# Tuning a nanobody against Gll3226

The target is the Gll3226 protein from Actinomycetes, possibly a single domain of it: MSERNKAAARTVFSVWNTGDLGRLDEIIAPDAVHHDPYDPHGGEGLAGLKKAIESSRRLYPDLDIRVEDQIAEGDRVATRWVAAMTRDGTLRSVAGITIDRFEAGKIVEAWRSMDMLGLVRAEGADRRRTDA

The starting nanobody, numbered sequentially along its chain, is: QVQLVESGGGLVQPGGSLRLSCAASGFSVGDSRMTWVRQAPGKGPEWIATIRVDRPPVYADSTKGRFTISRDNAKNTLYLQMTSLKPEDTALYYCARFAFTKERSTVKEYRGPGTQVTVSS

Folding the sequences together gives this model.
Amino acid sequence: MSERNKAAARTVFSVWNTGDLGRLDEIIAPDAVHHDPYDPHGGEGLAGLKKAIESSRRLYPDLDIRVEDQIAEGDRVATRWVAAMTRDGTLRSVAGITIDRFEAGKIVEAWRSMDMLGLVRAEGADRRRTDA
Amino acid sequence: QVQLVESGGGLVQPGGSLRLSCAASGFSVGDSRMTWVRQAPGKGPEWIATIRVDRPPVYADSTKGRFTISRDNAKNTLYLQMTSLKPEDTALYYCARFAFTKERSTVKEYRGPGTQVTVSS
Repeated sequence: MSERNKAAARTVFSVWNTGDLGRLDEIIAPDAVHHDPYDPHGGEGLAGLKKAIESSRRLYPDLDIRVEDQIAEGDRVATRWVAAMTRDGTLRSVAGITIDRFEAGKIVEAWRSMDMLGLVRAEGADRRRTDA
Repeated sequence: QVQLVESGGGLVQPGGSLRLSCAASGFSVGDSRMTWVRQAPGKGPEWIATIRVDRPPVYADSTKGRFTISRDNAKNTLYLQMTSLKPEDTALYYCARFAFTKERSTVKEYRGPGTQVTVSS
């Protein structure tokens, strides 16, 4: 059970990376609630999530999200992730955690928390070495 | 040690073509997210294209349809094929590798010194 739910959660991040929105139909309930303080479509179910993904991919065409860790308990999966993207010609990253709650093999509710400081700065060891 | 070295720049007339190369060492281009960025004099850096592992490349609107990013894993080399060049394409072009860091859950940028492209009559 928990491994199937973990895999389903990872598939959602794959859709963020690929834009293959149709894969979400098997994974996310149509009326699922997405708690994301930066997404105005969080109360619009699966359709709202599809809009959020489309908007993000348009704003950051090179968006790449990597799953770093997953913990599961009961009907919940917590996924720790890092997103990389280019903004204004500069590398940016955002780290976050998403908790997905499952019913009957589908996500029915999710909470996303992320550190937006990464959109303001980038870590660049090569820049420091090159400048020296 | 990660190292990136660009080549293939030069002076070209409007409408011309160039192929830029980025030779990589210290990591595998085939396993990495690789990016071309350009910077014109007096301007900030501008993202051009990204090639990711096992996914199609993505391009900036300003160069979409004219530029193609690709790689040769056997030569560990990244390429940017540029066609229909315009004076506004004049810039220093550099390749970059973005690596996810395990310790801080962030990304680290590695880039080369760049190669100059000048589009002028």

All structures and binding effects here are computed, and it would take experiments to confirm them.

## Round 1: F98A

The binder's Phe98, in CDR3, rests against the target's Leu91. Carrying F98A, the binder is predicted to bind far better than its parent, the starting design.

Alanine still touches Leu91, so the contacts alone don't explain the gain; the ring may be too bulky for this spot. F98A becomes the parent for the next mutation.

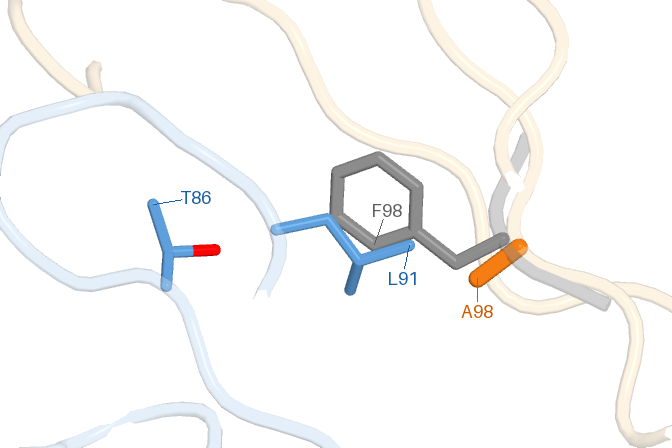
F98A beside target Thr86 and Leu91, with the old side chain gray, the new one orange and target residues blue. Dashes in these pictures mark polar contacts in a single prediction; the text counts only contacts that most of the models share.

## Round 2: R33N

Arg33, in CDR1, lies against the target's Asp62 and Ala84, forming a salt bridge with Asp62 and a hydrogen bond to its backbone. For the R33N variant, the predicted strength of binding holds about steady.

Asparagine instead hydrogen-bonds to target Asp64, and the binder's Arg52 gains a bond to the backbone of target Asn17. These may offset the lost salt bridge. The parent keeps Arg33.

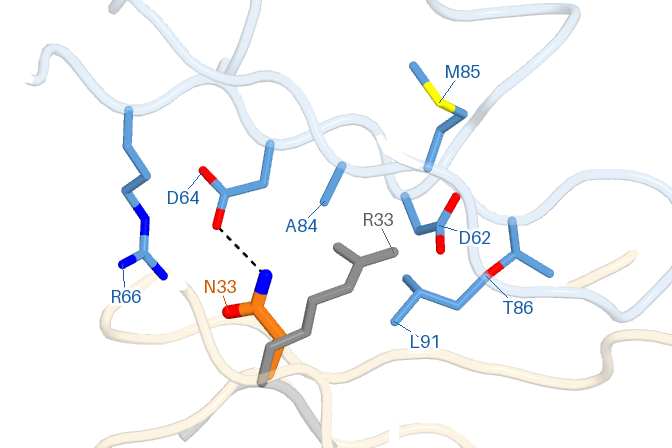
R33N with target Asp62, Asp64 and Ala84.

## Round 3: V58D

Val58, in CDR2, sits against the target's Pro61 and Asp62. With the parent as the baseline, V58D lowers predicted affinity.

Aspartate touches the same loop residues, but puts a negative charge beside Asp62, which probably repels it. Valine stays.

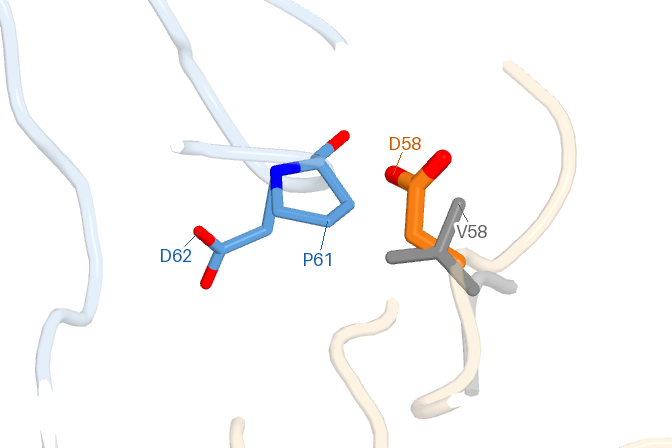
V58D with target Pro61 and Asp62.

## Round 4: R33V

This mutation swaps the binder's Arg33, the salt-bridge partner of target Asp62, for a short, nonpolar side chain. Carrying R33V, the binder is expected to bind far worse than the parent.

Valine only grazes target Asp64 and Arg66. Unlike asparagine, it offers no side-chain hydrogen bond in exchange for arginine's, which likely accounts for the difference.

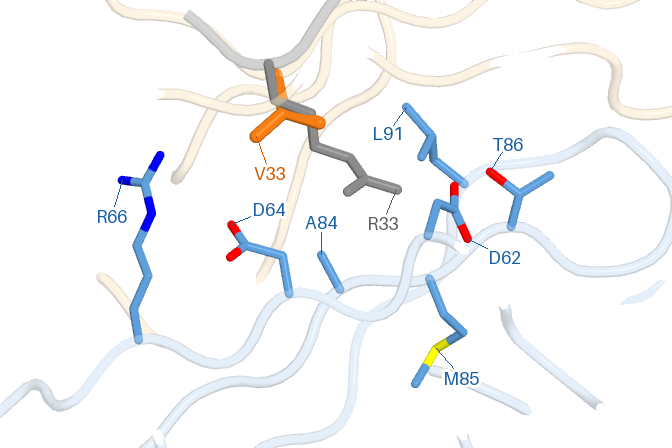
R33V with target Asp62, Asp64 and Arg66.

## Round 5: F100Y

Phe100, in CDR3, lies across the target's strand residues Arg66, Val82 and Ala84. For the F100Y variant, computed binding strength is about unchanged.

Tyrosine keeps the Arg66 and Val82 contacts and adds a hydrogen bond to target Asp64, but loses Ala84. The trade appears even, and Phe100 stays.

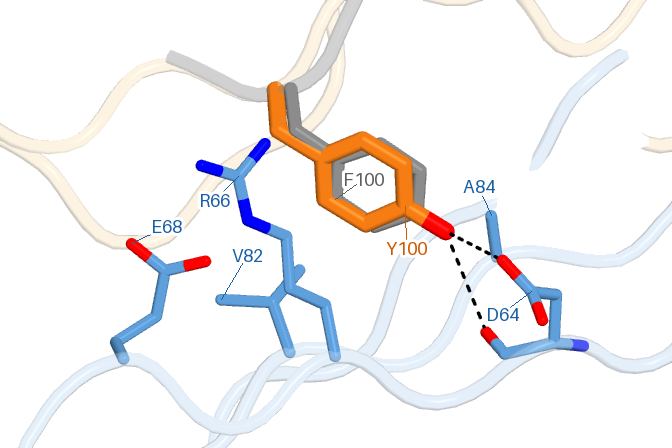
F100Y with target Asp64, Arg66, Val82 and Ala84.

## Round 6: E109Y

Glu109, in CDR3, touches the target's Leu91. Relative to the parent, E109Y lowers modelled affinity.

Tyrosine reaches target Leu91, Arg92 and Glu123 and hydrogen-bonds to the Arg92 backbone. However, the binder's Ala98 and Val107 both lose contact with Leu91, suggesting that the ring displaces packing worth more than it adds.

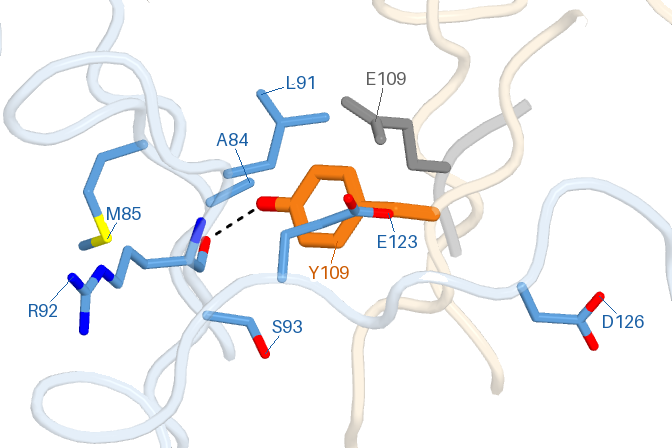
E109Y with target Leu91, Arg92 and Glu123.

## Round 7: T50H

Thr50, in CDR2, nestles against the target's Asp62 and hydrogen-bonds to it. Carrying T50H, the binder is predicted to bind far worse than the parent.

The variant cannot be placed reliably on the target, so its contacts are unknown. A ring may simply not fit where threonine's small hydroxyl meets Asp62.

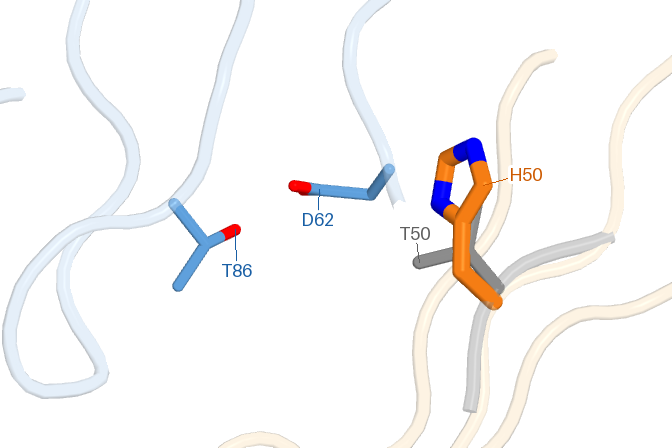
T50H with target Asp62 and Thr86.

## Round 8: K102R

Lys102, in CDR3, makes no consistent contact with the target. For the K102R variant, predicted binding persists at about the parent's strength.

Arginine just brushes target Glu68. Exchanging one positive side chain for another at the rim probably changes little, and lysine stays.

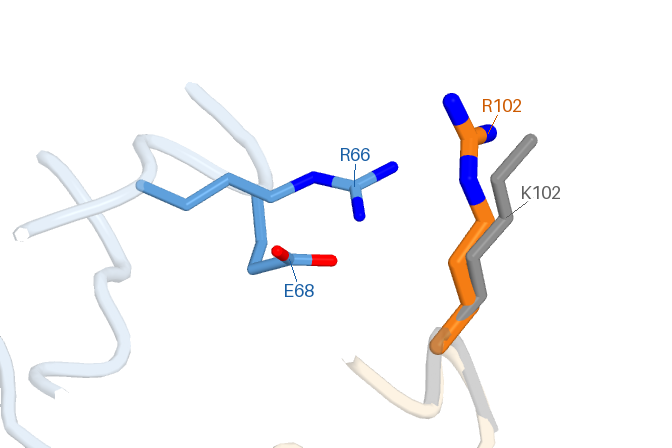
K102R with target Arg66 and Glu68.

## Round 9: F100Q

Here a flexible amide replaces the binder's Phe100 ring, which covers target Arg66, Val82 and Ala84. With the parent as the baseline, F100Q sharply lowers predicted affinity.

No trustworthy arrangement of the complex emerges. Since tyrosine is tolerated, the likely requirement is a broad aromatic face against the target's strands.

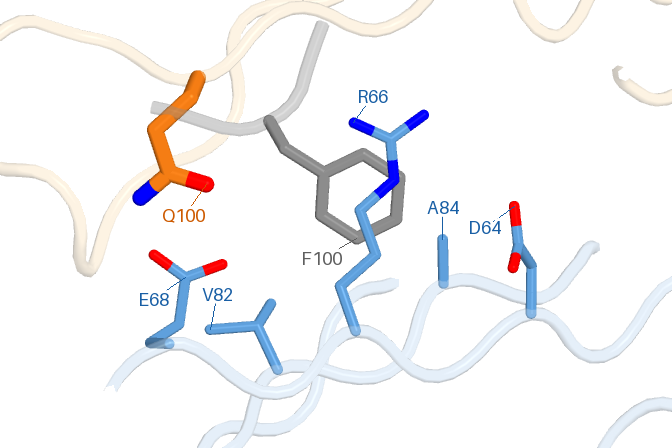
F100Q overlaid on the parent's pose, with target Arg66, Val82 and Ala84.

## Round 10: R33Y

Tyrosine takes the place of the binder's Arg33, next to target Asp62 and Ala84. Carrying R33Y, the binder is computed to bind worse than the parent.

Tyrosine hydrogen-bonds to both the side chain and backbone of Asp62 and touches target Asp64. The salt bridge and Ala84 contact are gone, and bonds from a rigid, neutral ring seem to compensate only partly.

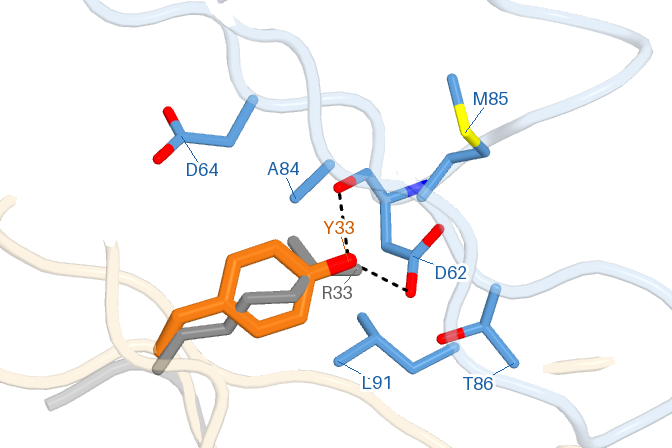
R33Y with target Asp62, Asp64 and Ala84.

## Round 11: R52D

Arg52, in CDR2, hydrogen-bonds to the backbone of target Leu63 and leans on Asp64. For the R52D variant, the expected strength of binding shrinks greatly.

Aspartate loses the backbone bond and sits close to the similarly charged Asp64. Both effects probably contribute.

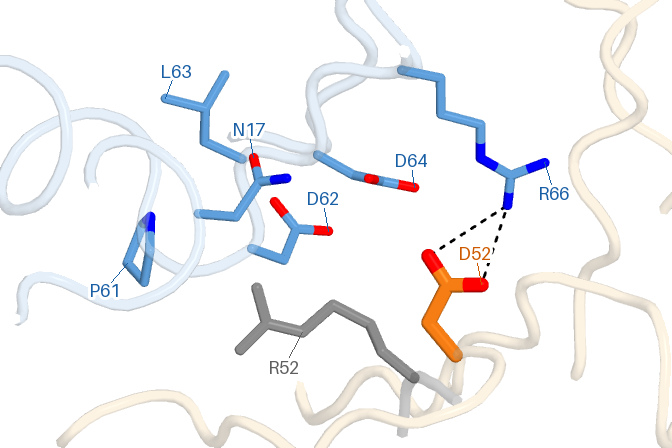
R52D with target Leu63 and Asp64.

## Round 12: T50N

The binder's Thr50, hydrogen-bonded to target Asp62, becomes a somewhat larger polar residue. Compared with the parent, T50N steeply lowers computed affinity.

Asparagine touches Asp62 without bonding to it, and the binder's Arg33 loses contact with target Ala84. Together with T50H, this suggests that the site needs a small, precisely placed hydrogen-bond donor.

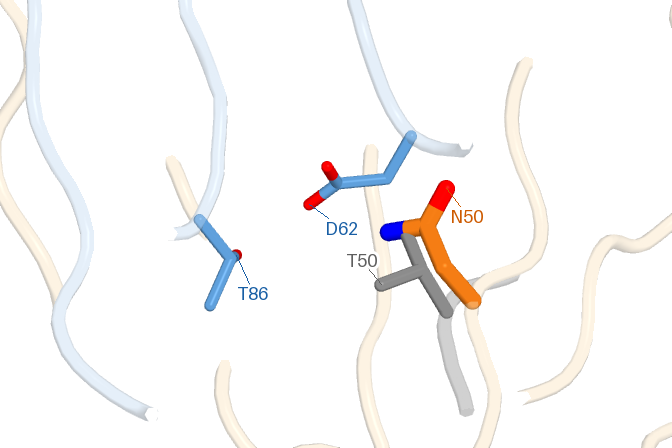
T50N with target Asp62 and Thr86.

## Round 13: R33H

Histidine, shorter and mostly neutral, replaces the binder's Arg33 where it pairs with target Asp62. Carrying R33H, the binder is predicted to bind worse than the parent.

Histidine touches Asp62 with neither salt bridge nor hydrogen bond, and the binder shifts on the target. Losing those bonds is a plausible cause. The parent still carries only F98A.

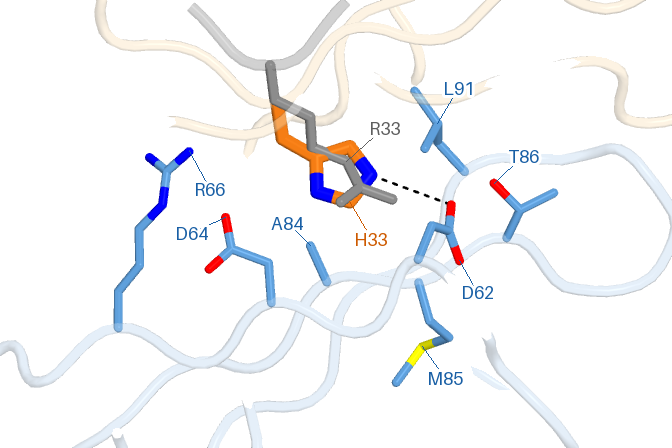
R33H with target Asp62, Asp64 and Ala84.

## Round 14: T101N

Thr101, in CDR3, has no stable contact with the target. For the T101N variant, the predicted strength of binding grows.

Asparagine only skims target Glu68, but the binder's Ser105 gains a hydrogen bond to that residue, and its Arg33 now touches target Asp64. The benefit may be indirect, through the way CDR3 settles. The parent becomes F98A/T101N.

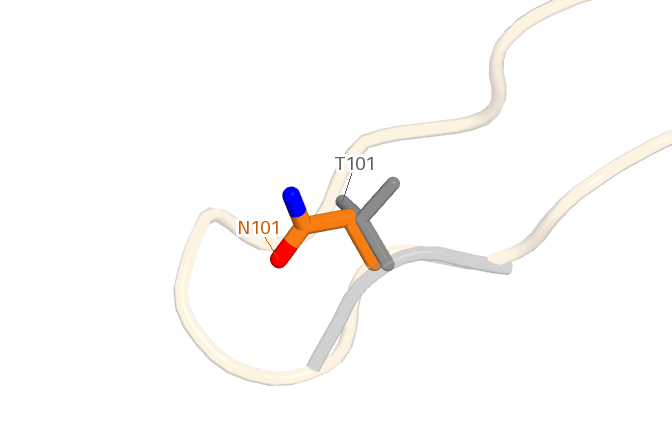
T101N, with no target residue near enough to draw.

## Round 15: F100Y

In the new parent, the binder's Phe100 still covers target Arg66, Val82 and Ala84. F100Y keeps predicted affinity near this parent's baseline.

Tyrosine retains those contacts and hydrogen-bonds to target Asp64. Elsewhere, bonds form to target Thr86 and the Leu91 backbone, while the binder's Ser105 loses its bond to target Glu68. Gains and losses seem to cancel, so Phe100 stays.

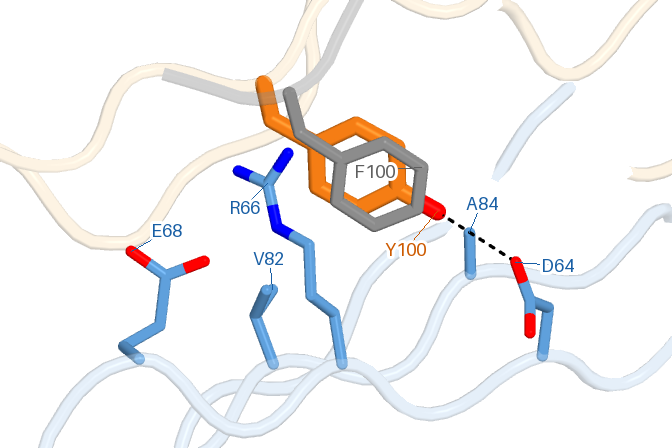
F100Y with target Asp64, Arg66, Glu68 and Val82.

## Round 16: R55L

Arg55, in CDR2, touches the target's Asn17 and forms a salt bridge with its Asp64. Carrying R55L, the binder is expected to bind better than the parent.

Leucine makes only glancing contact with target Asn17 and Thr18. The binder's Arg33 takes over the Asp64 salt bridge and adds a hydrogen bond to target Thr86, so removing a competing arginine may let it sit better. The parent becomes R55L/F98A/T101N.

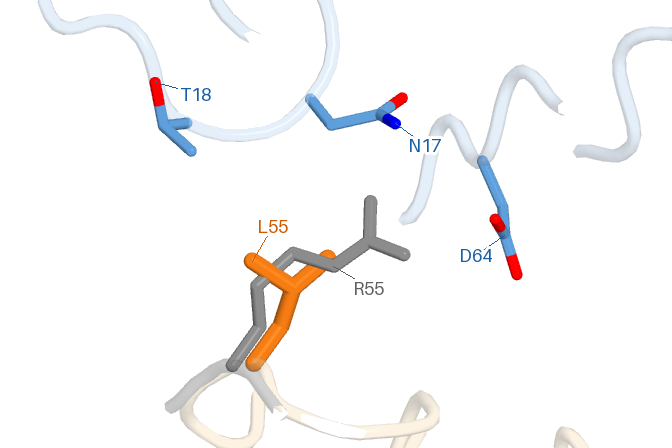
R55L with target Asn17, Thr18 and Asp64.

## Round 17: N101D

The binder's Asn101 lies just within reach of target Glu68. For the N101D variant, modelled binding strength stays about the same.

Aspartate makes equally faint contact, perhaps too little for the like charges to matter. Asparagine is kept.

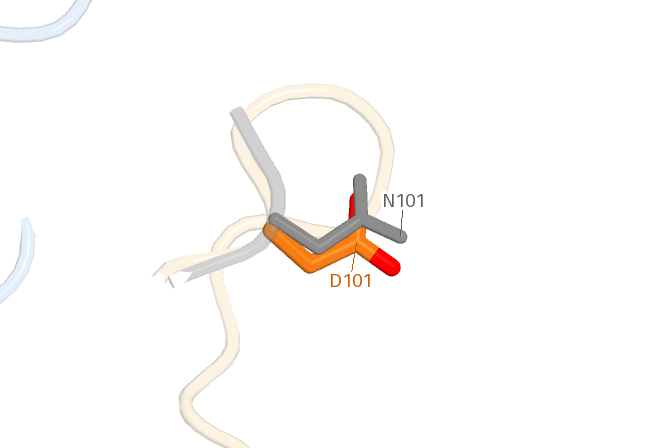
N101D, with no target residue close enough to show.

## Round 18: S105R

Ser105, in CDR3, hydrogen-bonds to the target's Glu68 and Arg80. With the parent as the baseline, S105R greatly lowers predicted affinity.

Arginine loses both bonds and merely grazes target Ala95, while the backbone of the binder's Lys102 loses its bond to Arg80. A long, positive side chain probably cannot settle beside that target arginine. Serine stays.

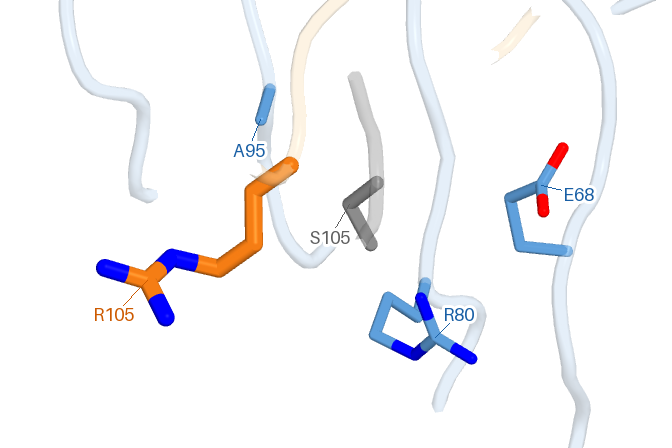
S105R with target Glu68, Arg80 and Ala95.

## What Gll3226 wants from a binder

The best design in the series, R55L/F98A/T101N, has a confidently modelled interface and is predicted to bind far better than the start: QVQLVESGGGLVQPGGSLRLSCAASGFSVGDSRMTWVRQAPGKGPEWIATIRVDLPPVYADSTKGRFTISRDNAKNTLYLQMTSLKPEDTALYYCARAAFNKERSTVKEYRGPGTQVTVSS

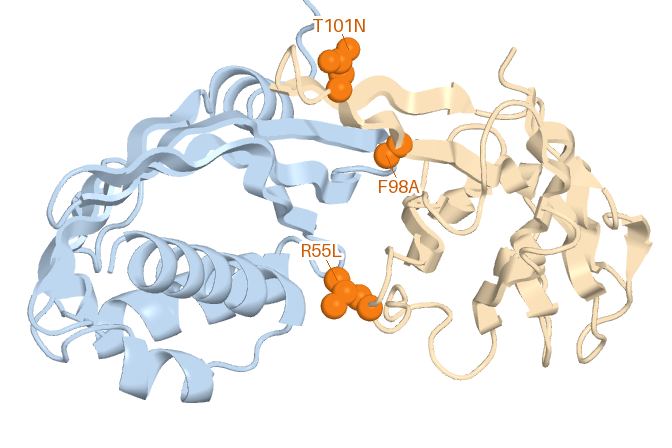
The whole complex, with the target pale blue, the binder pale orange and the R55L/F98A/T101N side chains as orange spheres.

The predictions favor positive charge and well-placed hydrogen bonds around the target's acidic Asp62 and Asp64. The binder's Arg33 bridges both, Thr50 bonds to Asp62, and Arg52 holds the nearby target backbone. Of the replacements tried at position 33, only asparagine keeps pace. More charge is not always better, since leucine outperforms arginine at position 55.

Along the target's strands, they favor an aromatic ring at binder position 100, a small alanine at 98 beside target Leu91, and serine at 105 to bond with target Glu68 and Arg80. Asparagine or aspartate suits position 101, and lysine or arginine suits 102. The binder's Pro45, Trp47 and Val107 also contact the target, but are not varied here.

The changes to avoid, by these predictions, are negative charge at binder positions 52 and 58, larger side chains at 50, 105 and 109, valine or rings at 33, and loss of the ring at 100.